Side-chain replacements in a minibinder against a Maribacter methyltransferase

The target was a class I SAM-dependent methyltransferase from Maribacter, or possibly one domain of it: MFRFISFIKFYLTANNQHGIHSPFVYDYITKCLYQNKKLKLPISLKLVVKSITYFKYQSIFLVGDYKASEEVVEWHCPDISFIENNADVVLANISDLSNINLDFRNGSNDRMLLLDGIHKNKRNLESWKNLKSEHNVRVTIDMFYCGAVFFRKEQAKEHFKIRI

The starting design was a 65-residue minibinder: GPEEQYQDLLKLQKELNDYMKRVKQNAKNSKDKEKVKKDLELLEKLKAELAQVIAKAKAAAEAAQ

In silico complex, binder last:
């Protein structure tokens, strides 16, 4: 019931690429998120594989239960390194957020955090809202199932809801 | 509580109905008839499912009194 109601609220406020004035976000949406790759993967893995290819990421941190997906990610992204510190991209359930070091002051400007389950329950949605308010968080993209988080210092703080 | 959940769902139902009205009004001027048709089909499905959820919430609120 919570997830269904959250979906209706998301759908009523979400957009596609029209009306997006950020070149970074517009390009990510149109050239990555909307690219129809015929991948037989759960949505979180599909999104991370597409994002690794688009951003040319070279390292990934698979958090918690996602460690079991290492072989699948390597098969689709054979040059990727699996590391836990200073990775280009982090894939996690948002419920594991406390296990992730979010201090990116000394990290890469182009890092991405991909969080699964952001609308699963009330606690997860509150965690997502709190994350959006953090000073170092610049751009967020709520895709209902997953949220992408970027820390690019040159960008104004902006939050998007995108239907995919 | 149950009564508050029920009232929140009624508010969401009104918001969904108002949104659907705007989509139908804008459909008359749309060049992308297939997108509008698919959007309306999904919205009608969501409306029907929400009505079922509201009926259950109403019964739960009445039972809790």
């Amino acid at each position: 019931m919570f997830r269904f109601i959250s979906f209706i609220k998301f759908y009523l406020t979400a957009n596609n690429q029209h009306g997006i004035h950020s070149p970074f976000v517009y390009d990510y949406i149109t050239k990555c998120l909307y690219q129809n790759k015929k991948l037989k993967l759960p949505i979180s893995l599909k999104l991370v594989v597409k994002s690794i290819t688009y951003f040319k990421y070279q390292s990934i941190f698979l958090v918690g239960d996602y460690k079991a997906s290492e072989e699948v990610v390597e098969w689709h992204c054979p040059d990727i390194s699996f590391i836990e510190n200073n990775a280009d991209v982090v894939l996690a359930n948002i419920s594991d957020l406390s296990n992730i070091n979010l201090d990116f002051r000394n990290g890469s400007n182009d890092r991405m955090l991909l969080l699964d389950g952001i609308h699963k329950n009330k606690r997860n949605l509150e965690s997502w809202k709190n994350l959006k308010s953090e000073h170092n968080v610049r751009v967020t993209i709520d895709m209902f199932y997953c949220g992408a988080v970027f820390f690019r210092k040159e960008q104004a703080k902006e939050h998007f809801k995108i239907r995919i | 509580g149950p009564e508050e959940q029920y009232q929140d769902l009624l508010k969401l139902q009104k918001e969904l109905n108002d949104y659907m009205k705007r989509v139908k009004q804008n459909a008359k001027n749309s060049k992308d008839k297939e997108k509008v048709k698919k959007d309306l089909e999904l919205l009608e499905k969501l409306k029907a499912e929400l009505a079922q959820v509201i009926a259950k919430a109403k019964a739960a609120a009445e039972a809790a009194q």

The site comprised the target's helical residues Phe4, Ile5, Phe7, Ile8, Lys9, Tyr11 and Leu12, with Met1 and Arg163 in loops. The binder's first helix contributed Leu9, Leu12 and Tyr19, and its second Asp39, Leu42, Leu43, Leu46, Glu49, Leu50 and Val53. Most contacts were nonpolar, but binder Tyr19 hydrogen-bonded to target Arg163, and binder Asp39 to target Tyr11.

All structures were computed, and every effect came from comparing modelled interfaces, not from measurement. Replacements always refer to the binder, and each variant was compared with the parent, the best design up to that point.

(1) With Leu12Phe + Glu15Leu + Tyr19Trp + Leu43Phe, there was reason to expect weaker binding. The variant could not be placed reliably on the target. Three replacements enlarged side chains that had rested on target Ile5, Ile8, Tyr11 or Leu12, and one removed the tyrosine that bonded to target Arg163. Crowding was plausible but unconfirmed.

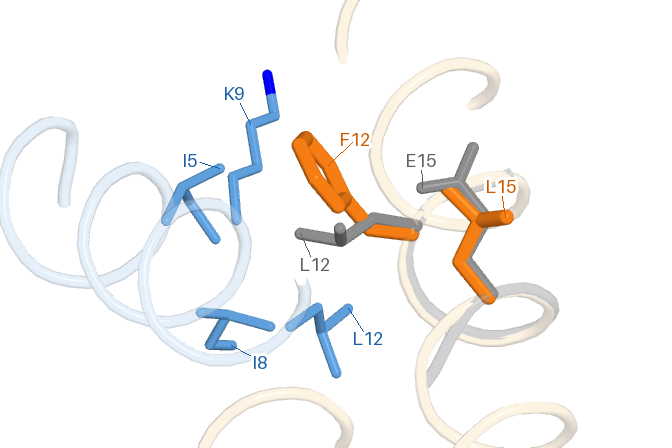
Leu12Phe + Glu15Leu laid onto the parent's pose near target Ile5, Ile8, Lys9 and Leu12, with old side chains gray, new ones orange and target residues blue. Here and below, any dashes link polar atoms that lie close in one sampled model; the text goes by what most predictions agree on, which may be fewer bonds.

(2) Given Leu16Ile + Leu46Met + Glu49Lys + Leu50Glu, predicted binding dropped. Again no dependable arrangement emerged. Binder Leu50 had lain against target Phe4 and Ile8, where a charged glutamate would probably be costly to bury, although the other replacements may have contributed.

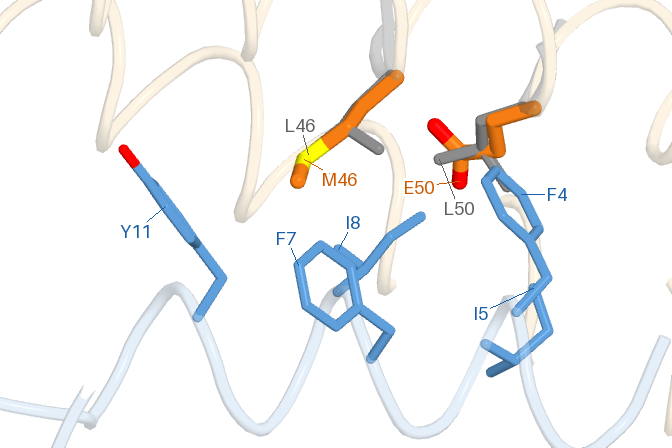
Leu46Met + Leu50Glu laid onto the parent's pose near target Phe4, Ile5, Phe7, Ile8 and Tyr11.

(3) For Lys28Pro + Asp39Glu, the predicted verdict was a greatly improved binder. Glu39 kept the hydrogen bond to target Tyr11, settled against that residue and added a salt bridge to target Arg163. Its extra methylene probably supplied the reach. Binder position 28 made no lasting contact before or after, though an indirect benefit from proline remained possible. This variant became the parent.

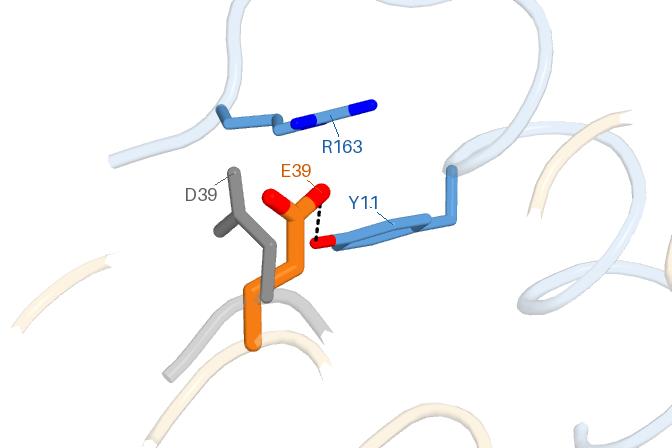
Asp39Glu with target Tyr11 and Arg163.

(4) Leu46Phe + Glu49Asp was expected to weaken the complex. In the parent, Leu46 touched target Phe4, Phe7 and Ile8. Phenylalanine kept the latter two but exchanged Phe4 for Tyr11, while Asp49 still met target Phe4. The rigid ring may have fitted this patch less well than leucine.

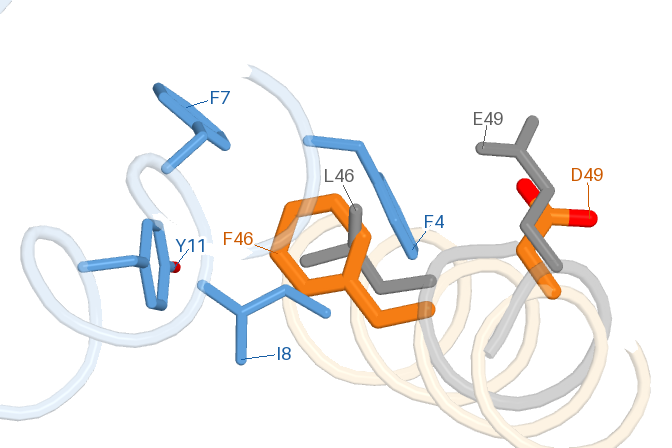
Leu46Phe + Glu49Asp with target Phe4, Phe7, Ile8 and Tyr11.

(5) Leu12Ser + Leu50Ile gave reason to expect weaker binding. Binder Leu12 had covered target Ile5, Ile8 and Lys9, which the small, polar serine only grazed. Ile50 added target Ile5 to its contacts, and binder Asp8 gained a salt bridge with target Lys9, but these apparently did not repay the lost nonpolar cover.

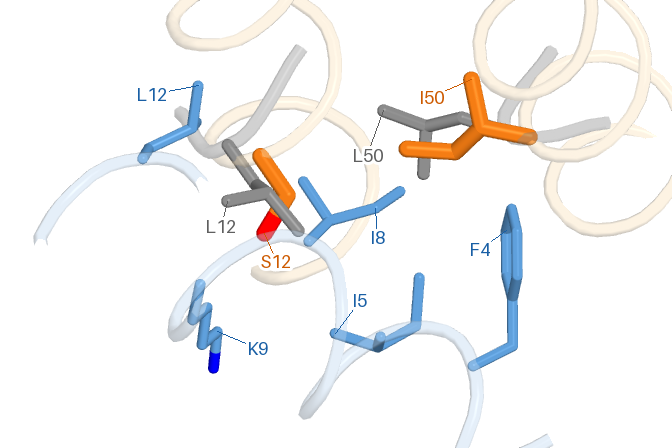
Leu12Ser + Leu50Ile with target Phe4, Ile5, Ile8, Lys9 and Leu12.

(6) With Leu42Val + Glu49Val, modelled binding fell. Val49 still touched target Phe4, but the shortened side chain at 42 no longer reached target Tyr11. That loss was the likelier cause, and valine's modest helix propensity may have added to it.

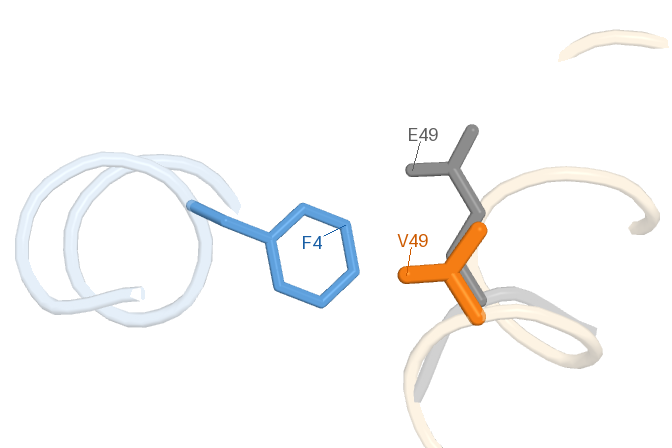
Glu49Val with target Phe4.

(7) Leu43Ile + Leu46Ile + Glu49Arg + Val53Asn was judged, by prediction, a severely impaired binder. The binder shifted: position 43 left target Tyr11, Ile46 moved to target Ile8 and Lys9, and positions 49 and 53 abandoned target Phe4 for target Leu12. The first helix lost contacts too. Altering so much of the second helix's face probably spoiled its fit.

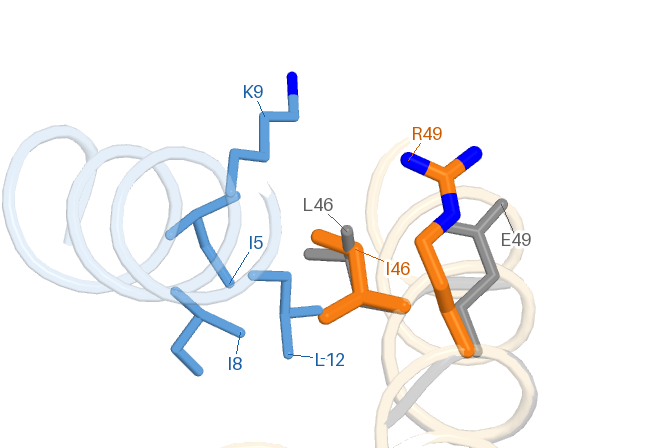
Leu46Ile + Glu49Arg near target Ile5, Ile8, Lys9 and Leu12, with the parent laid onto the new pose.

(8) Glu39Lys + Leu42Ile was expected to loosen the complex. Both new residues touched target Tyr11, but Lys39 lost the hydrogen bond and put a positive charge beside target Arg163, probably turning attraction into repulsion. Binder Tyr19 also lost target Tyr11, and binder Leu12 lost target Lys9.

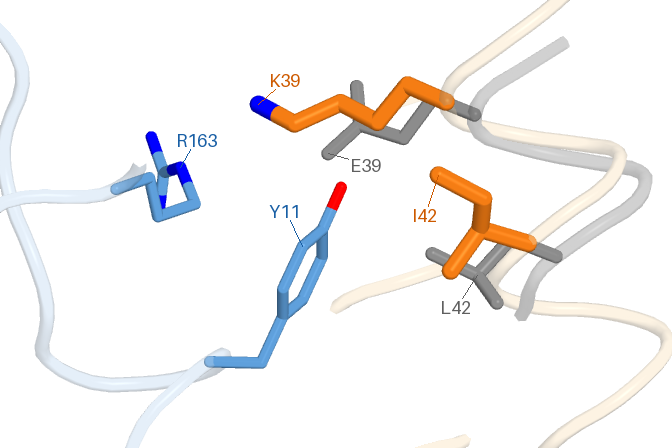
Glu39Lys + Leu42Ile with target Tyr11 and Arg163.

(9) With Gln5Glu + Glu15Ser + Asn29Lys + Ala59Lys, there was reason to expect stronger binding. Position 15 only brushed target Leu12 before and after, and the others had no persistent contact, so the interface did not explain the gain. All four were carried forward in the new parent.

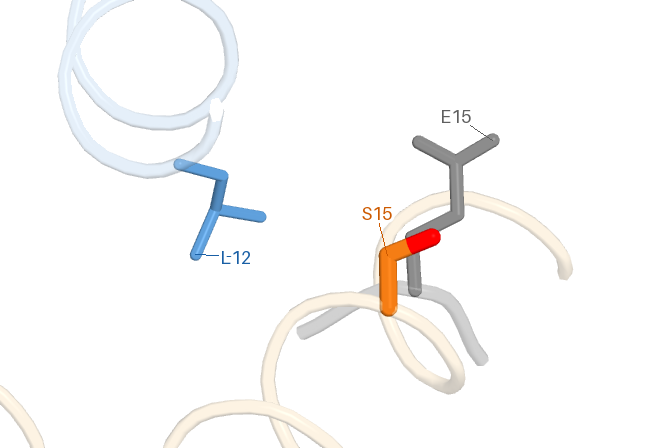
Glu15Ser with target Leu12.

(10) Given Glu5Leu + Leu42Phe, predicted binding stayed about level. Phe42 kept target Tyr11 and reached target Phe7, and Leu5 skimmed target Met1 and Ile5, but binder Leu46 lost target Phe4. Gains and losses may have cancelled, and the parent was retained.

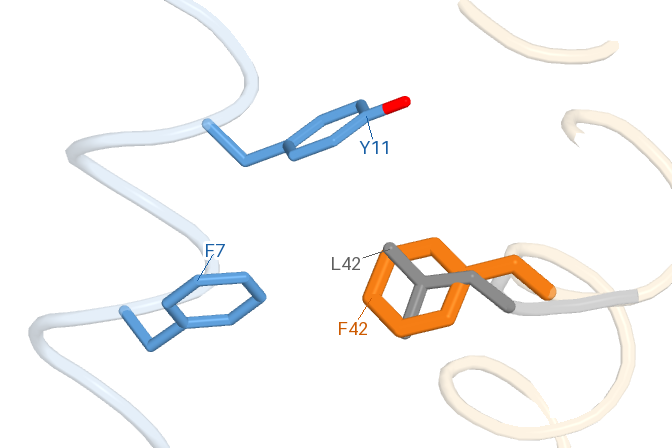
Leu42Phe with target Phe7 and Tyr11.

(11) For Glu39His + Leu46Phe, the computed verdict was an impaired binder. His39 preserved the hydrogen bond and packing with target Tyr11 but not the salt bridge to target Arg163. Phe46 again traded target Phe4 for Tyr11, while binder Leu50 lost target Phe4 and Ile8, and binder Tyr19 lost target Tyr11. Either the missing charge or the added bulk could have been responsible.

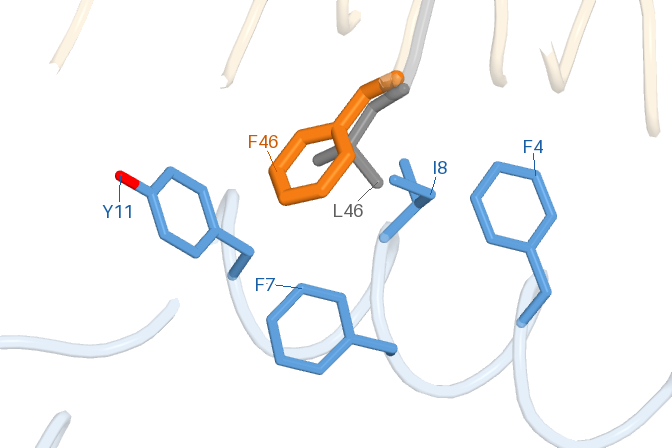
Leu46Phe with target Phe4, Phe7, Ile8 and Tyr11.

(12) Glu49Ser + Leu50Met was expected to leave the complex essentially unchanged. Both positions still met target Phe4, and Met50 exchanged target Ile8 for Ile5. Flexible, nonpolar methionine seemed an adequate substitute for leucine, and position 49 appeared not to need its charge.

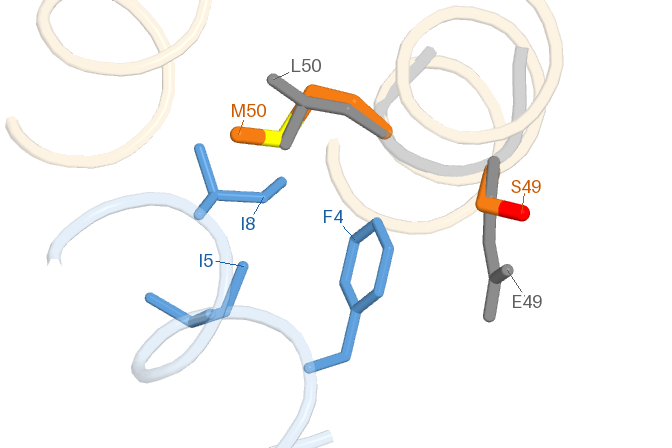
Glu49Ser + Leu50Met with target Phe4, Ile5 and Ile8.

(13) Leu12Val + Leu42Glu + Glu49Asp + Val53Pro gave reason to expect far weaker binding. The binder docked differently, with Val12 on target Tyr11, Glu42 paired with target Lys9, and positions 49 and 53 just grazing target Leu12. Charging a nonpolar contact and putting proline within the second helix could each have undermined the original fit.

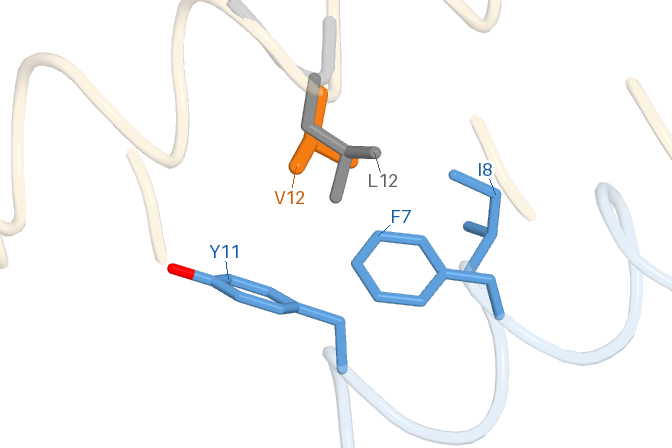
Leu12Val near target Phe7, Ile8 and Tyr11, with the parent laid onto the new pose.

(14) With Glu49Arg + Val53Ile, modelled binding held roughly steady. Arg49 stayed on target Phe4 and Ile53 on target Met1 and Phe4, although binder Leu50 lost Phe4. Tolerance of this charge reversal suggested that arginine alone had not caused the shift in variant 7.

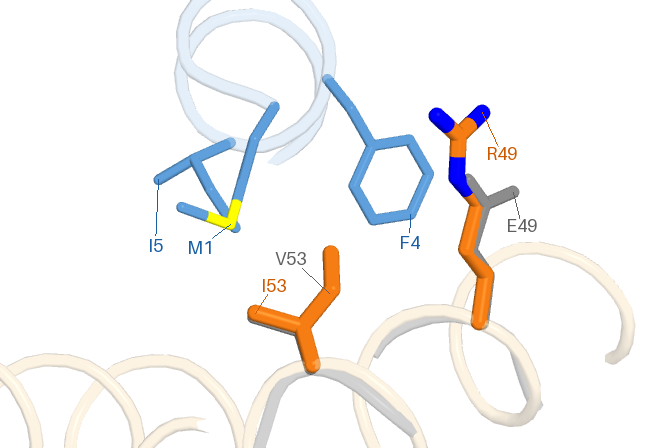
Glu49Arg + Val53Ile with target Met1, Phe4 and Ile5.

(15) Glu5Pro + Leu16Phe was rated a much poorer binder in the prediction. Its position on the target was too uncertain to read contacts from. Binder Leu16 had rested on target Leu12, where a ring may have been too bulky, and proline may have disturbed the first helix.

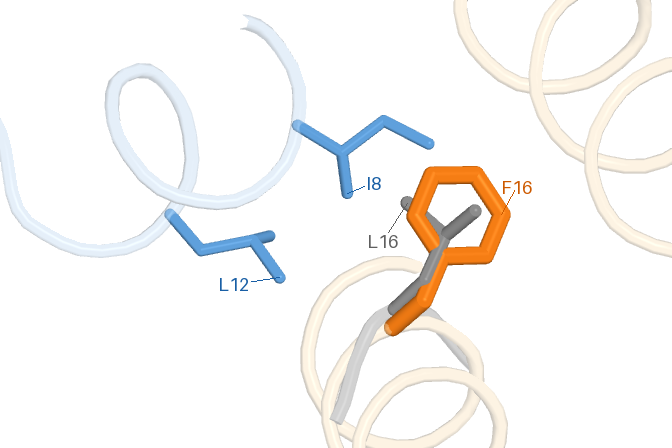
Leu16Phe laid onto the parent's pose near target Ile8 and Leu12.

(16) Leu12Trp + Val53Ile was expected to make little difference to the complex. Trp12 gave up target Ile5 and Ile8, kept target Lys9 and gained target Leu12. Ile53 extended to target Ile5, and binder Asp8 formed a salt bridge with target Lys9. Contacts seemed to be redistributed without net gain, and the parent stood.

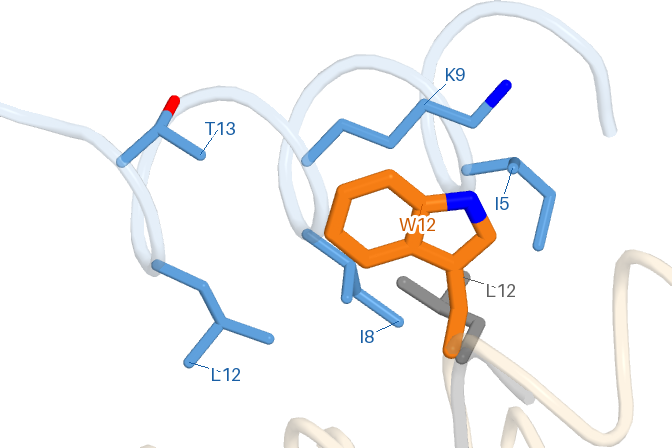
Leu12Trp with target Ile5, Ile8, Lys9, Leu12 and Thr13.

(17) With Glu5Ala + Leu9Phe + Glu39Arg + Leu50Val, there was reason to expect much weaker binding. No trustworthy complex was obtained. Arg39 would have faced the like charge of target Arg163, while the other replacements resized binder Leu9, on target Ile5, and binder Leu50, on target Phe4 and Ile8. Their shares could not be separated.

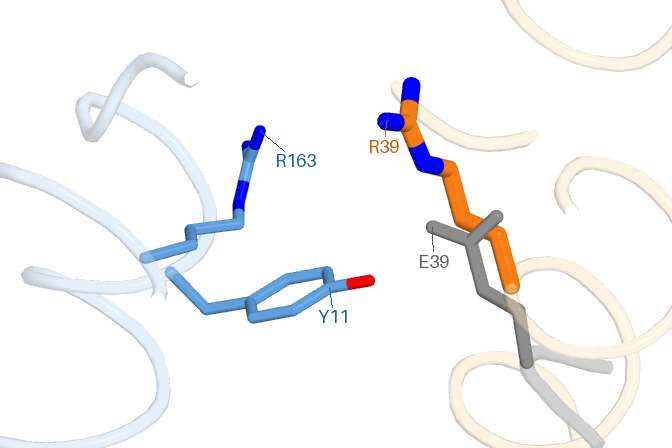
Glu39Arg with target Tyr11 and Arg163.

The best design overall was variant 9, carrying Gln5Glu + Glu15Ser + Lys28Pro + Asn29Lys + Asp39Glu + Ala59Lys. Its interface was modelled with confidence, and it was predicted to bind far better than the starting design: GPEEEYQDLLKLQKSLNDYMKRVKQNAPKSKDKEKVKKELELLEKLKAELAQVIAKAKKAAEAAQ

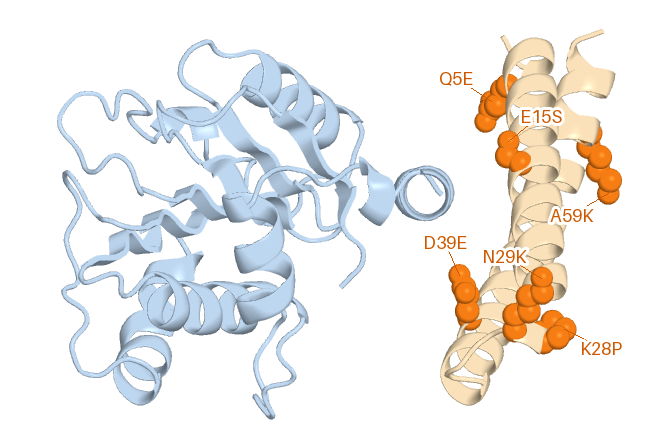
The whole final complex, with the target pale blue, the binder pale orange and side chains differing from the start as orange spheres.

For this target, the predictions favored a broad nonpolar face with polar contacts at one end. Binder Leu9, Leu12, Leu46, Leu50 and Val53 covered the target's surface from Met1 to Lys9, binder Leu16 met target Leu12, and binder Leu42 and Leu43 held target Tyr11. Binder Tyr19 lay against target Tyr11 and Leu12 and hydrogen-bonded to target Arg163. At binder position 39, the favored residue was glutamate, long enough and suitably charged to engage both target Tyr11 and Arg163.

Some latitude remained, since Trp12, Phe42, Met50 and Ile53 each appeared in binders predicted to match their parent, as did serine or arginine at 49. Because replacements always came in groups, the cautions were inferences. The predictions argued against removing or reversing the charge at 39, shortening 12 or 42, replacing Leu46, putting charged or polar groups at 42, 50 or 53, and placing proline at 5 or 53.